The target is SorB, the cytochrome subunit of sulfite dehydrogenase from Pseudomonadota.

Target sequence: MKKYLVAAVSVFVFSTQAYAQEQGRELFLTGAKPIACAVCHTLADAGSAGAIGPDLDELKPGKEQILKVMKEGMGAMPSFAQTMSDEERDAVATYVSSVAGQ

Starting nanobody, numbered sequentially like the target: QVQLQESGGGLVQAGGSLRLSCAASGTISRVFDVGWYRQAPGKERELVASIILGIIIYYADSVKGRFTISRDNAKNTVYLQMNSLKPEDTAVYYCAVKVALPYDPYGSTDYWGQGTQVTVSS

Predicted structure:
């Protein structure tokens, strides 16, 4: 009984994390507006090789820094504040910060 | 220094069309993006349309299919063709450009026009 309860809790938690990472990954690859992140950024987990912006595997940005830059923009990177919801930006930032440099 | 001047606004009946122009002058370095924004009374300024890195075009959902952004690089001018206008499109329309700072690969600065009023009557 206790072993099954522990296994069930672990599977449930893992499944919700995998779903959240996949949402962020899809936004990174194709869904982000006005432009997909993969067009400009290298991130090996996503299979992207964009070179217009920094290589995210080298930069290894934290989640809060990613959110700040997505909201404000930086140089050639546009602001996503008006083109993506808070939830969408959070999903991308969570994904990138969890996989960059892995 | 970049100076932007909007023109082409005015009063138009619902269903009508207007073409806005944004002429840029001064010393213009590399342009990262150019966009049209609008602000209705009591509302926050919102992005309407933009050209990013010279080739990627974005439209807000509220104007998609009715508005077209374009540019004439020889004249340093950006246009917004507005068709099928609705009273909800009534606002002051601004153009803005984001340009690269010299000698700073991540730096940019924004320049804003003074705005042109668009009023769409029923």

All structures here are computed, and every effect described comes from a prediction for the interface rather than a measurement.

## Candidate 1: Y58K

The first substitution replaces Y58, a CDR2 tyrosine of the binder that rests against target P34 and T83. Predicted affinity falls, and the complex no longer settles into a reliable pose. A flat ring suits the face of a proline, and a flexible, charged lysine probably cannot supply the same surface.

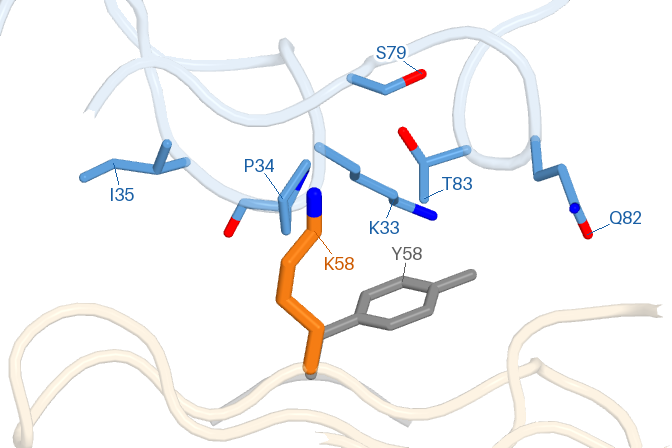
Y58K laid onto the parent pose near target K33, P34 and T83, with the old side chain gray, the new one orange and target residues blue. The close-ups each come from a single predicted structure, whose polar contacts are dashed; the description keeps to bonds found in a majority of the models.

## Candidate 2: L53Q

Binder L53, also in CDR2, only grazes target I52 and A76. With glutamine there, the modelled interaction gets weaker and the binder's placement becomes uncertain. Such marginal contacts do not explain the loss, though the leucine may help shape its own loop.

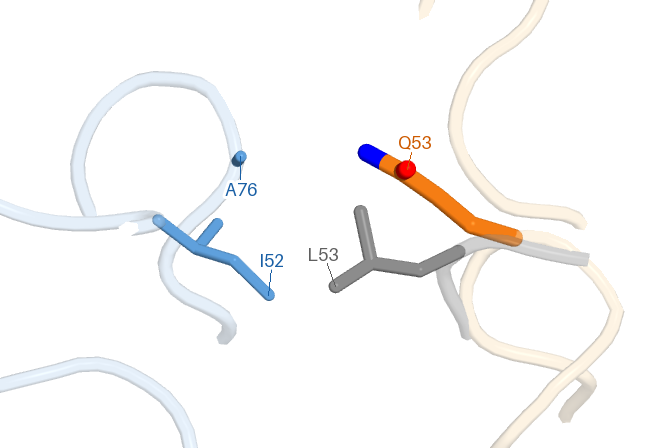
L53Q overlaid on the parent pose, beside target I52 and A76.

## Candidate 3: F32L

In the binder's CDR1, F32 lies against target G75 and A76. Changing it to leucine lowers predicted affinity and leaves no dependable pose. Glycine and alanine leave the target's backbone exposed, and a phenyl ring likely covers that shallow surface better than a branched aliphatic group.

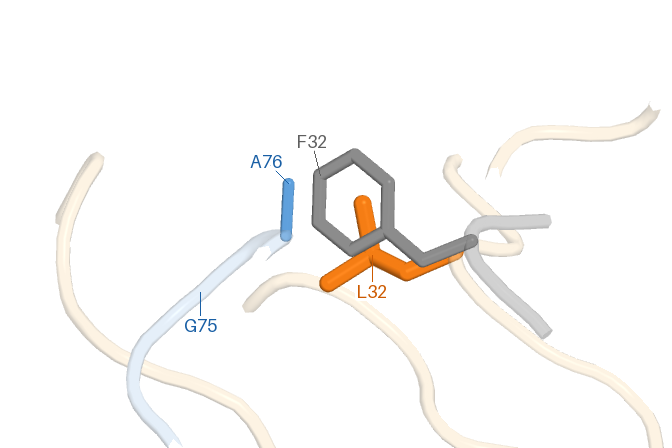
F32L next to target G75 and A76.

## Candidate 4: F32I

Isoleucine now replaces the same binder ring over target G75 and A76. The modelled interaction weakens, again without a well-defined complex. Moving the branch closer to the backbone does not rescue an aliphatic side chain, which suggests that greasiness alone is insufficient here.

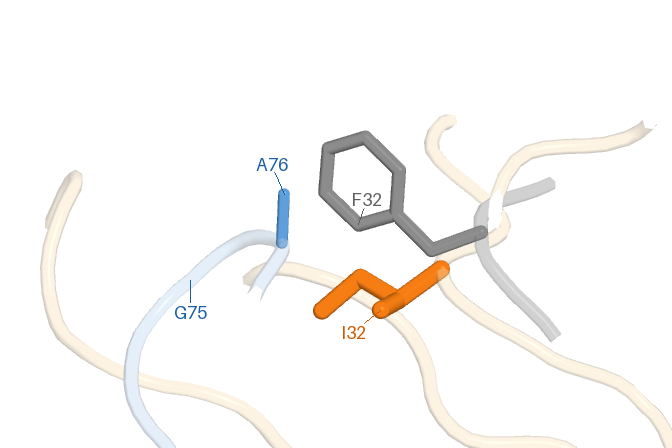
F32I with target G75 and A76.

## Candidate 5: K98R

From the binder's CDR3, K98 hydrogen bonds to the backbone of target G75 and M77. Arginine raises predicted affinity, and K98R joins the parent sequence.

R98 bonds to the backbone of target G75 and A76. Its planar guanidinium spreads hydrogen-bond donors more widely than lysine's amine, which may suit this run of carbonyls. Elsewhere, target K33 gains packing from binder Y58 and a salt bridge with framework D61, so a small shift of the whole binder could also contribute.

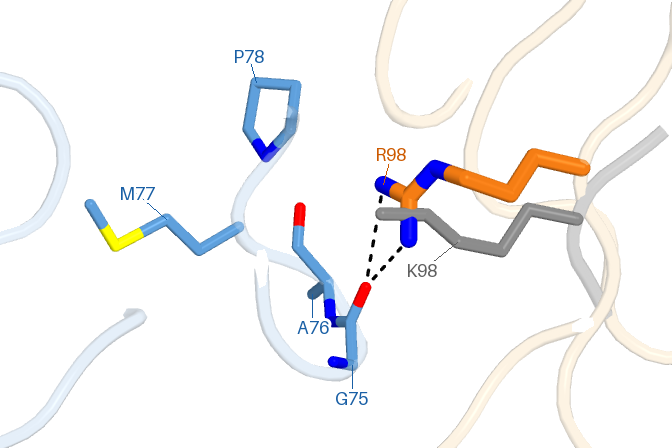
K98R beside the target stretch from G75 to P78.

## Candidate 6: F32R

On the new parent sequence, arginine takes the place of binder F32 against target G75 and A76. Predicted affinity falls sharply, and no convincing pose emerges. The ring's cover is gone, and a second positive charge near the loop already held by binder R98 may add to the cost.

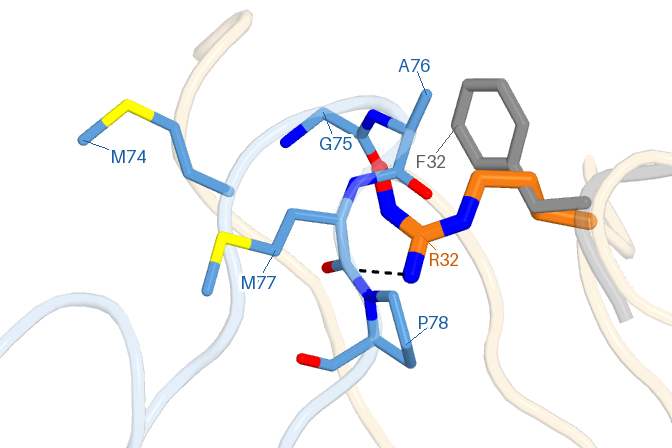
F32R alongside target residues M74 to P78.

## Candidate 7: F32L

Leucine is tried again for the binder phenylalanine on target G75 and A76, this time with R98 present. Once more the modelled interaction gets weaker and the pose is unresolved. The preference for the ring apparently holds with either lysine or arginine at binder position 98.

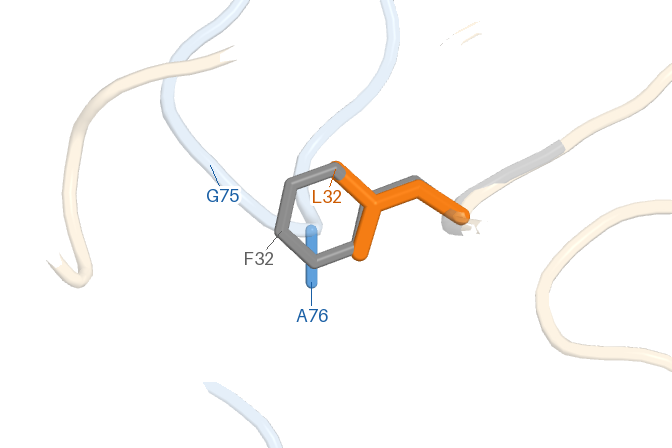
F32L in the R98 background, near target G75 and A76.

## Candidate 8: R98L

This substitution puts leucine where binder R98 hydrogen bonds to the backbone of target G75 and A76. The result is a large drop in predicted affinity, with no trustworthy pose. Leucine's side chain has no donors, so it would leave those carbonyls without their partner.

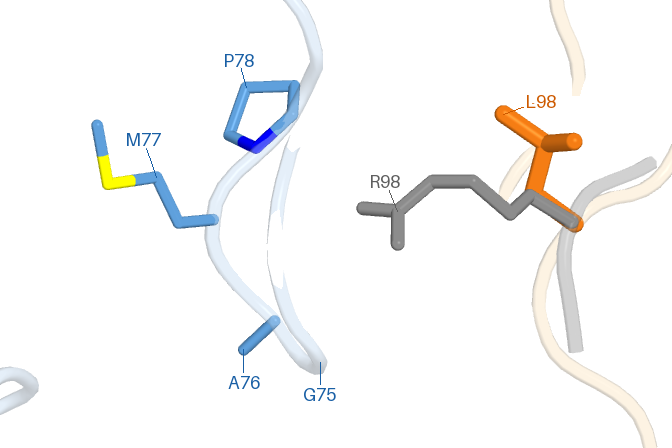
R98L superimposed on the parent pose, by target G75 to P78.

## Candidate 9: Y106M

Binder Y106, in CDR3, leans on target M74 and makes a main-chain hydrogen bond with target G75. Methionine leaves predicted affinity essentially unchanged, and the parent sequence keeps its tyrosine. Both interactions survive in M106. The hydrogen bond needs no particular side chain, and a flexible thioether seems as good a neighbour for the target's methionine as a ring.

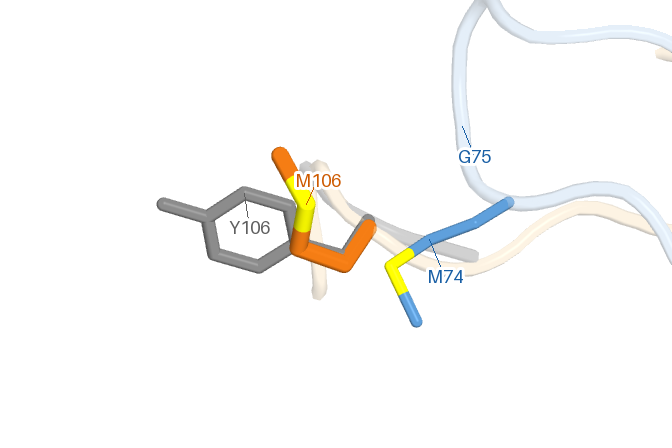
Y106M against target M74 and G75.

## Candidate 10: R98Q

Glutamine is next to replace binder R98 at the backbone of target G75 and A76. The modelled interaction becomes much weaker, and the binder finds no clear placement. An amide can donate hydrogen bonds, but glutamine is shorter and neutral. Taken with the lysine and leucine results, this points to a need for reach, positive charge or both.

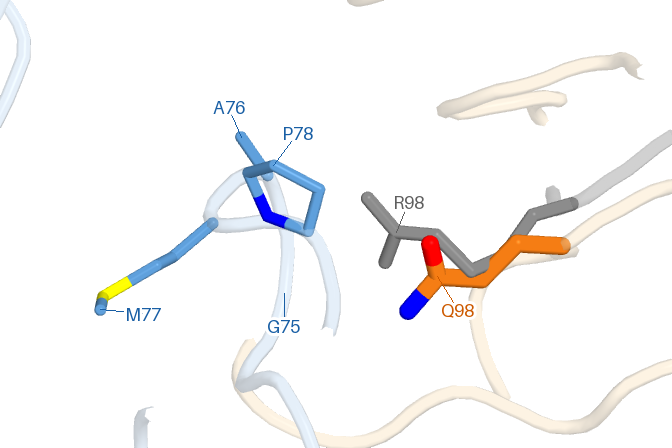
R98Q near target G75, A76, M77 and P78.

## Candidate 11: S50L

Binder S50, in CDR2, has no consistent contact with the target. Predicted affinity rises with leucine, and S50L is carried forward. L50 reaches target P34, while framework L47 picks up packing on target T83. The leucine probably fills space that serine left empty beside the nonpolar proline ring.

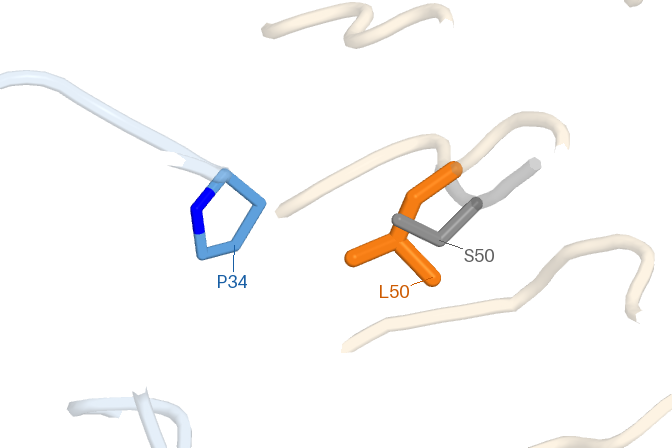
S50L beside target P34.

## Candidate 12: L50Y

Tyrosine now replaces the binder leucine sitting on target P34, and predicted affinity falls steeply. Y50 still touches the proline, but target T83 trades its contact with binder L47 for one with binder Y58. That exchange hardly explains so large a loss. The likeliest reading is that the site accommodates leucine, while a longer, rigid ring with a hydroxyl crowds it.

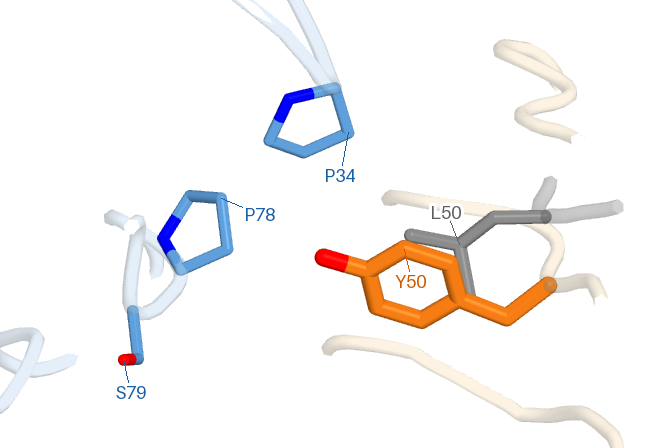
L50Y with target P34, P78 and S79.

## Candidate 13: Y58R

In the current parent sequence, binder Y58 sits against target K33 and P34. Arginine makes the modelled interaction far weaker and the pose unreliable. Both basic residues tried here remove the aromatic ring and bring a positive charge near target K33, and either effect could be responsible.

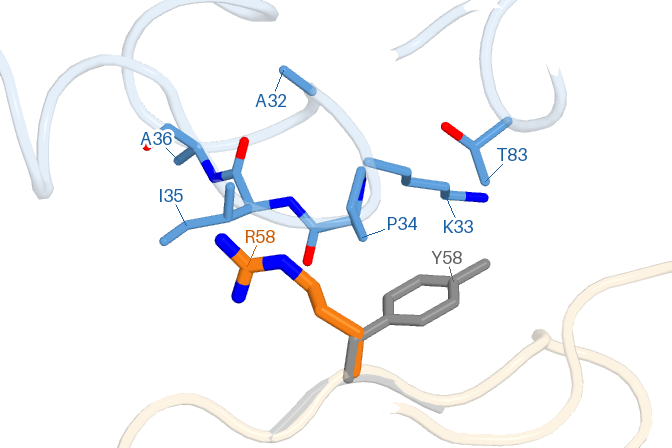
Y58R laid onto the parent pose, near target K33, P34, I35 and T83.

## Candidate 14: I56W

The binder's CDR2 residue I56 contacts target I35. With tryptophan, predicted affinity rises substantially, and I56W enters the parent sequence.

W56 keeps target I35 and extends to target V39, in a helix, and target I52, in a loop. These aliphatic side chains form a hydrophobic patch, and the broad indole plausibly buries much more of it than isoleucine can. At target T83, binder Y58 takes over from binder L47. The same exchange accompanies L50Y, so it is unlikely to be the source of the gain.

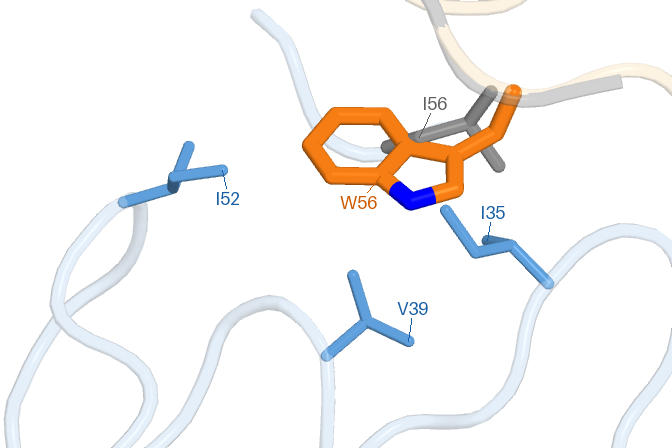
I56W among target I35, V39 and I52.

## Candidate 15: F32G

Glycine removes the binder side chain that covers target G75 and A76. The modelled interaction weakens greatly. G32 scarcely reaches either residue, and the salt bridge from binder D61 to target K33 disappears. Binder I52, L53 and A100 gain contacts with target P78, A76 and G75, respectively. The binder seems to shift toward the vacated space, without making up for the ring.

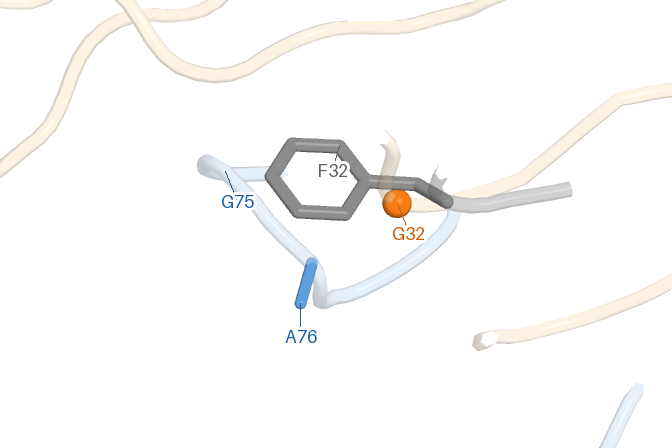
F32G opposite target G75 and A76.

## Candidate 16: D33I

Binder D33, in CDR1, just brushes target P78. Isoleucine leaves the modelled interaction about as strong as before, so the aspartate stays.

I33 and binder I52 now both pack against target P78, binder L53 meets target A76, and binder R98 rests on target G75. However, R98 loses its hydrogen bond to target A76, and the salt bridge between binder D61 and target K33 breaks. The added packing and the lost polar interactions may roughly cancel.

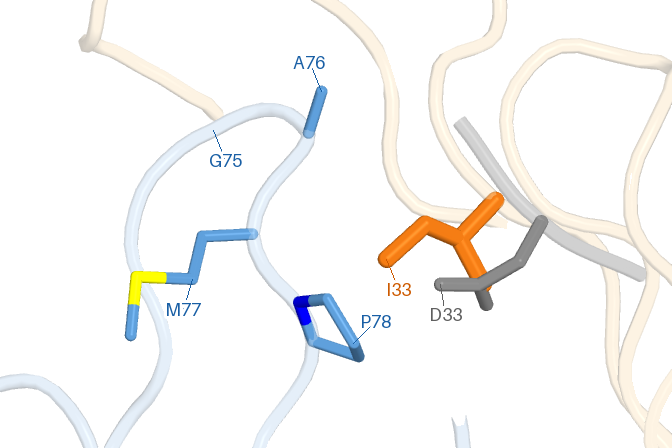
D33I beside target G75 to P78.

## Candidate 17: W56L

Leucine replaces binder W56, which spans target I35, V39 and I52. Predicted affinity falls, and the tryptophan is retained. L56 holds on to target I35 and V39 but no longer reaches target I52. As with the original isoleucine, the smaller side chain appears to cover too little of the patch.

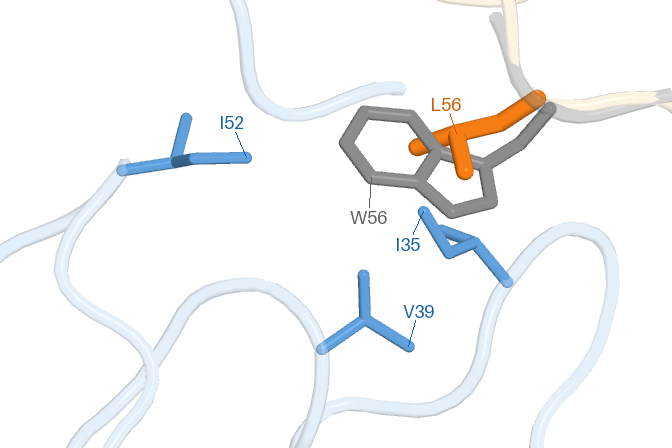
W56L with target I35, V39 and I52.

## The resulting design

The best design carries S50L+I56W+K98R. Its predicted affinity is far higher than that of the starting nanobody, and its interface is modelled with confidence.

Final sequence: QVQLQESGGGLVQAGGSLRLSCAASGTISRVFDVGWYRQAPGKERELVALIILGIWIYYADSVKGRFTISRDNAKNTVYLQMNSLKPEDTAVYYCAVRVALPYDPYGSTDYWGQGTQVTVSS

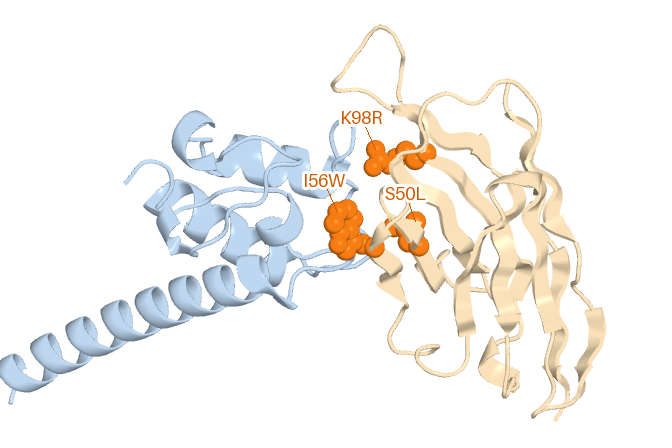
The final complex, with the target pale blue, the binder pale orange and the side chains that differ from the start as orange spheres.

## What the target wants

On the target's hydrophobic patch of I35, V39 and I52, the predictions favor a broad side chain, with tryptophan at binder position 56 the best tried. Around target P34, they favor leucine at binder position 50 and tyrosine at 58. Binder I52 also packs on target P34 and I35, and binder D61 pairs with target K33, though neither is tested by substitution.

Along the target loop from M74 to A76, the predictions favor phenylalanine at binder position 32 to cover the exposed backbone, and arginine at 98 to hydrogen bond to it. Binder position 106 supplies a main-chain bond and accepts tyrosine or methionine.

They argue against aliphatic, basic or absent side chains at binder position 32, positive charge at 58, shorter neutral residues at 98, tyrosine at 50 and glutamine at 53. Extra hydrophobic contact, as at binder position 33, brings no predicted benefit when it comes at the expense of existing polar interactions.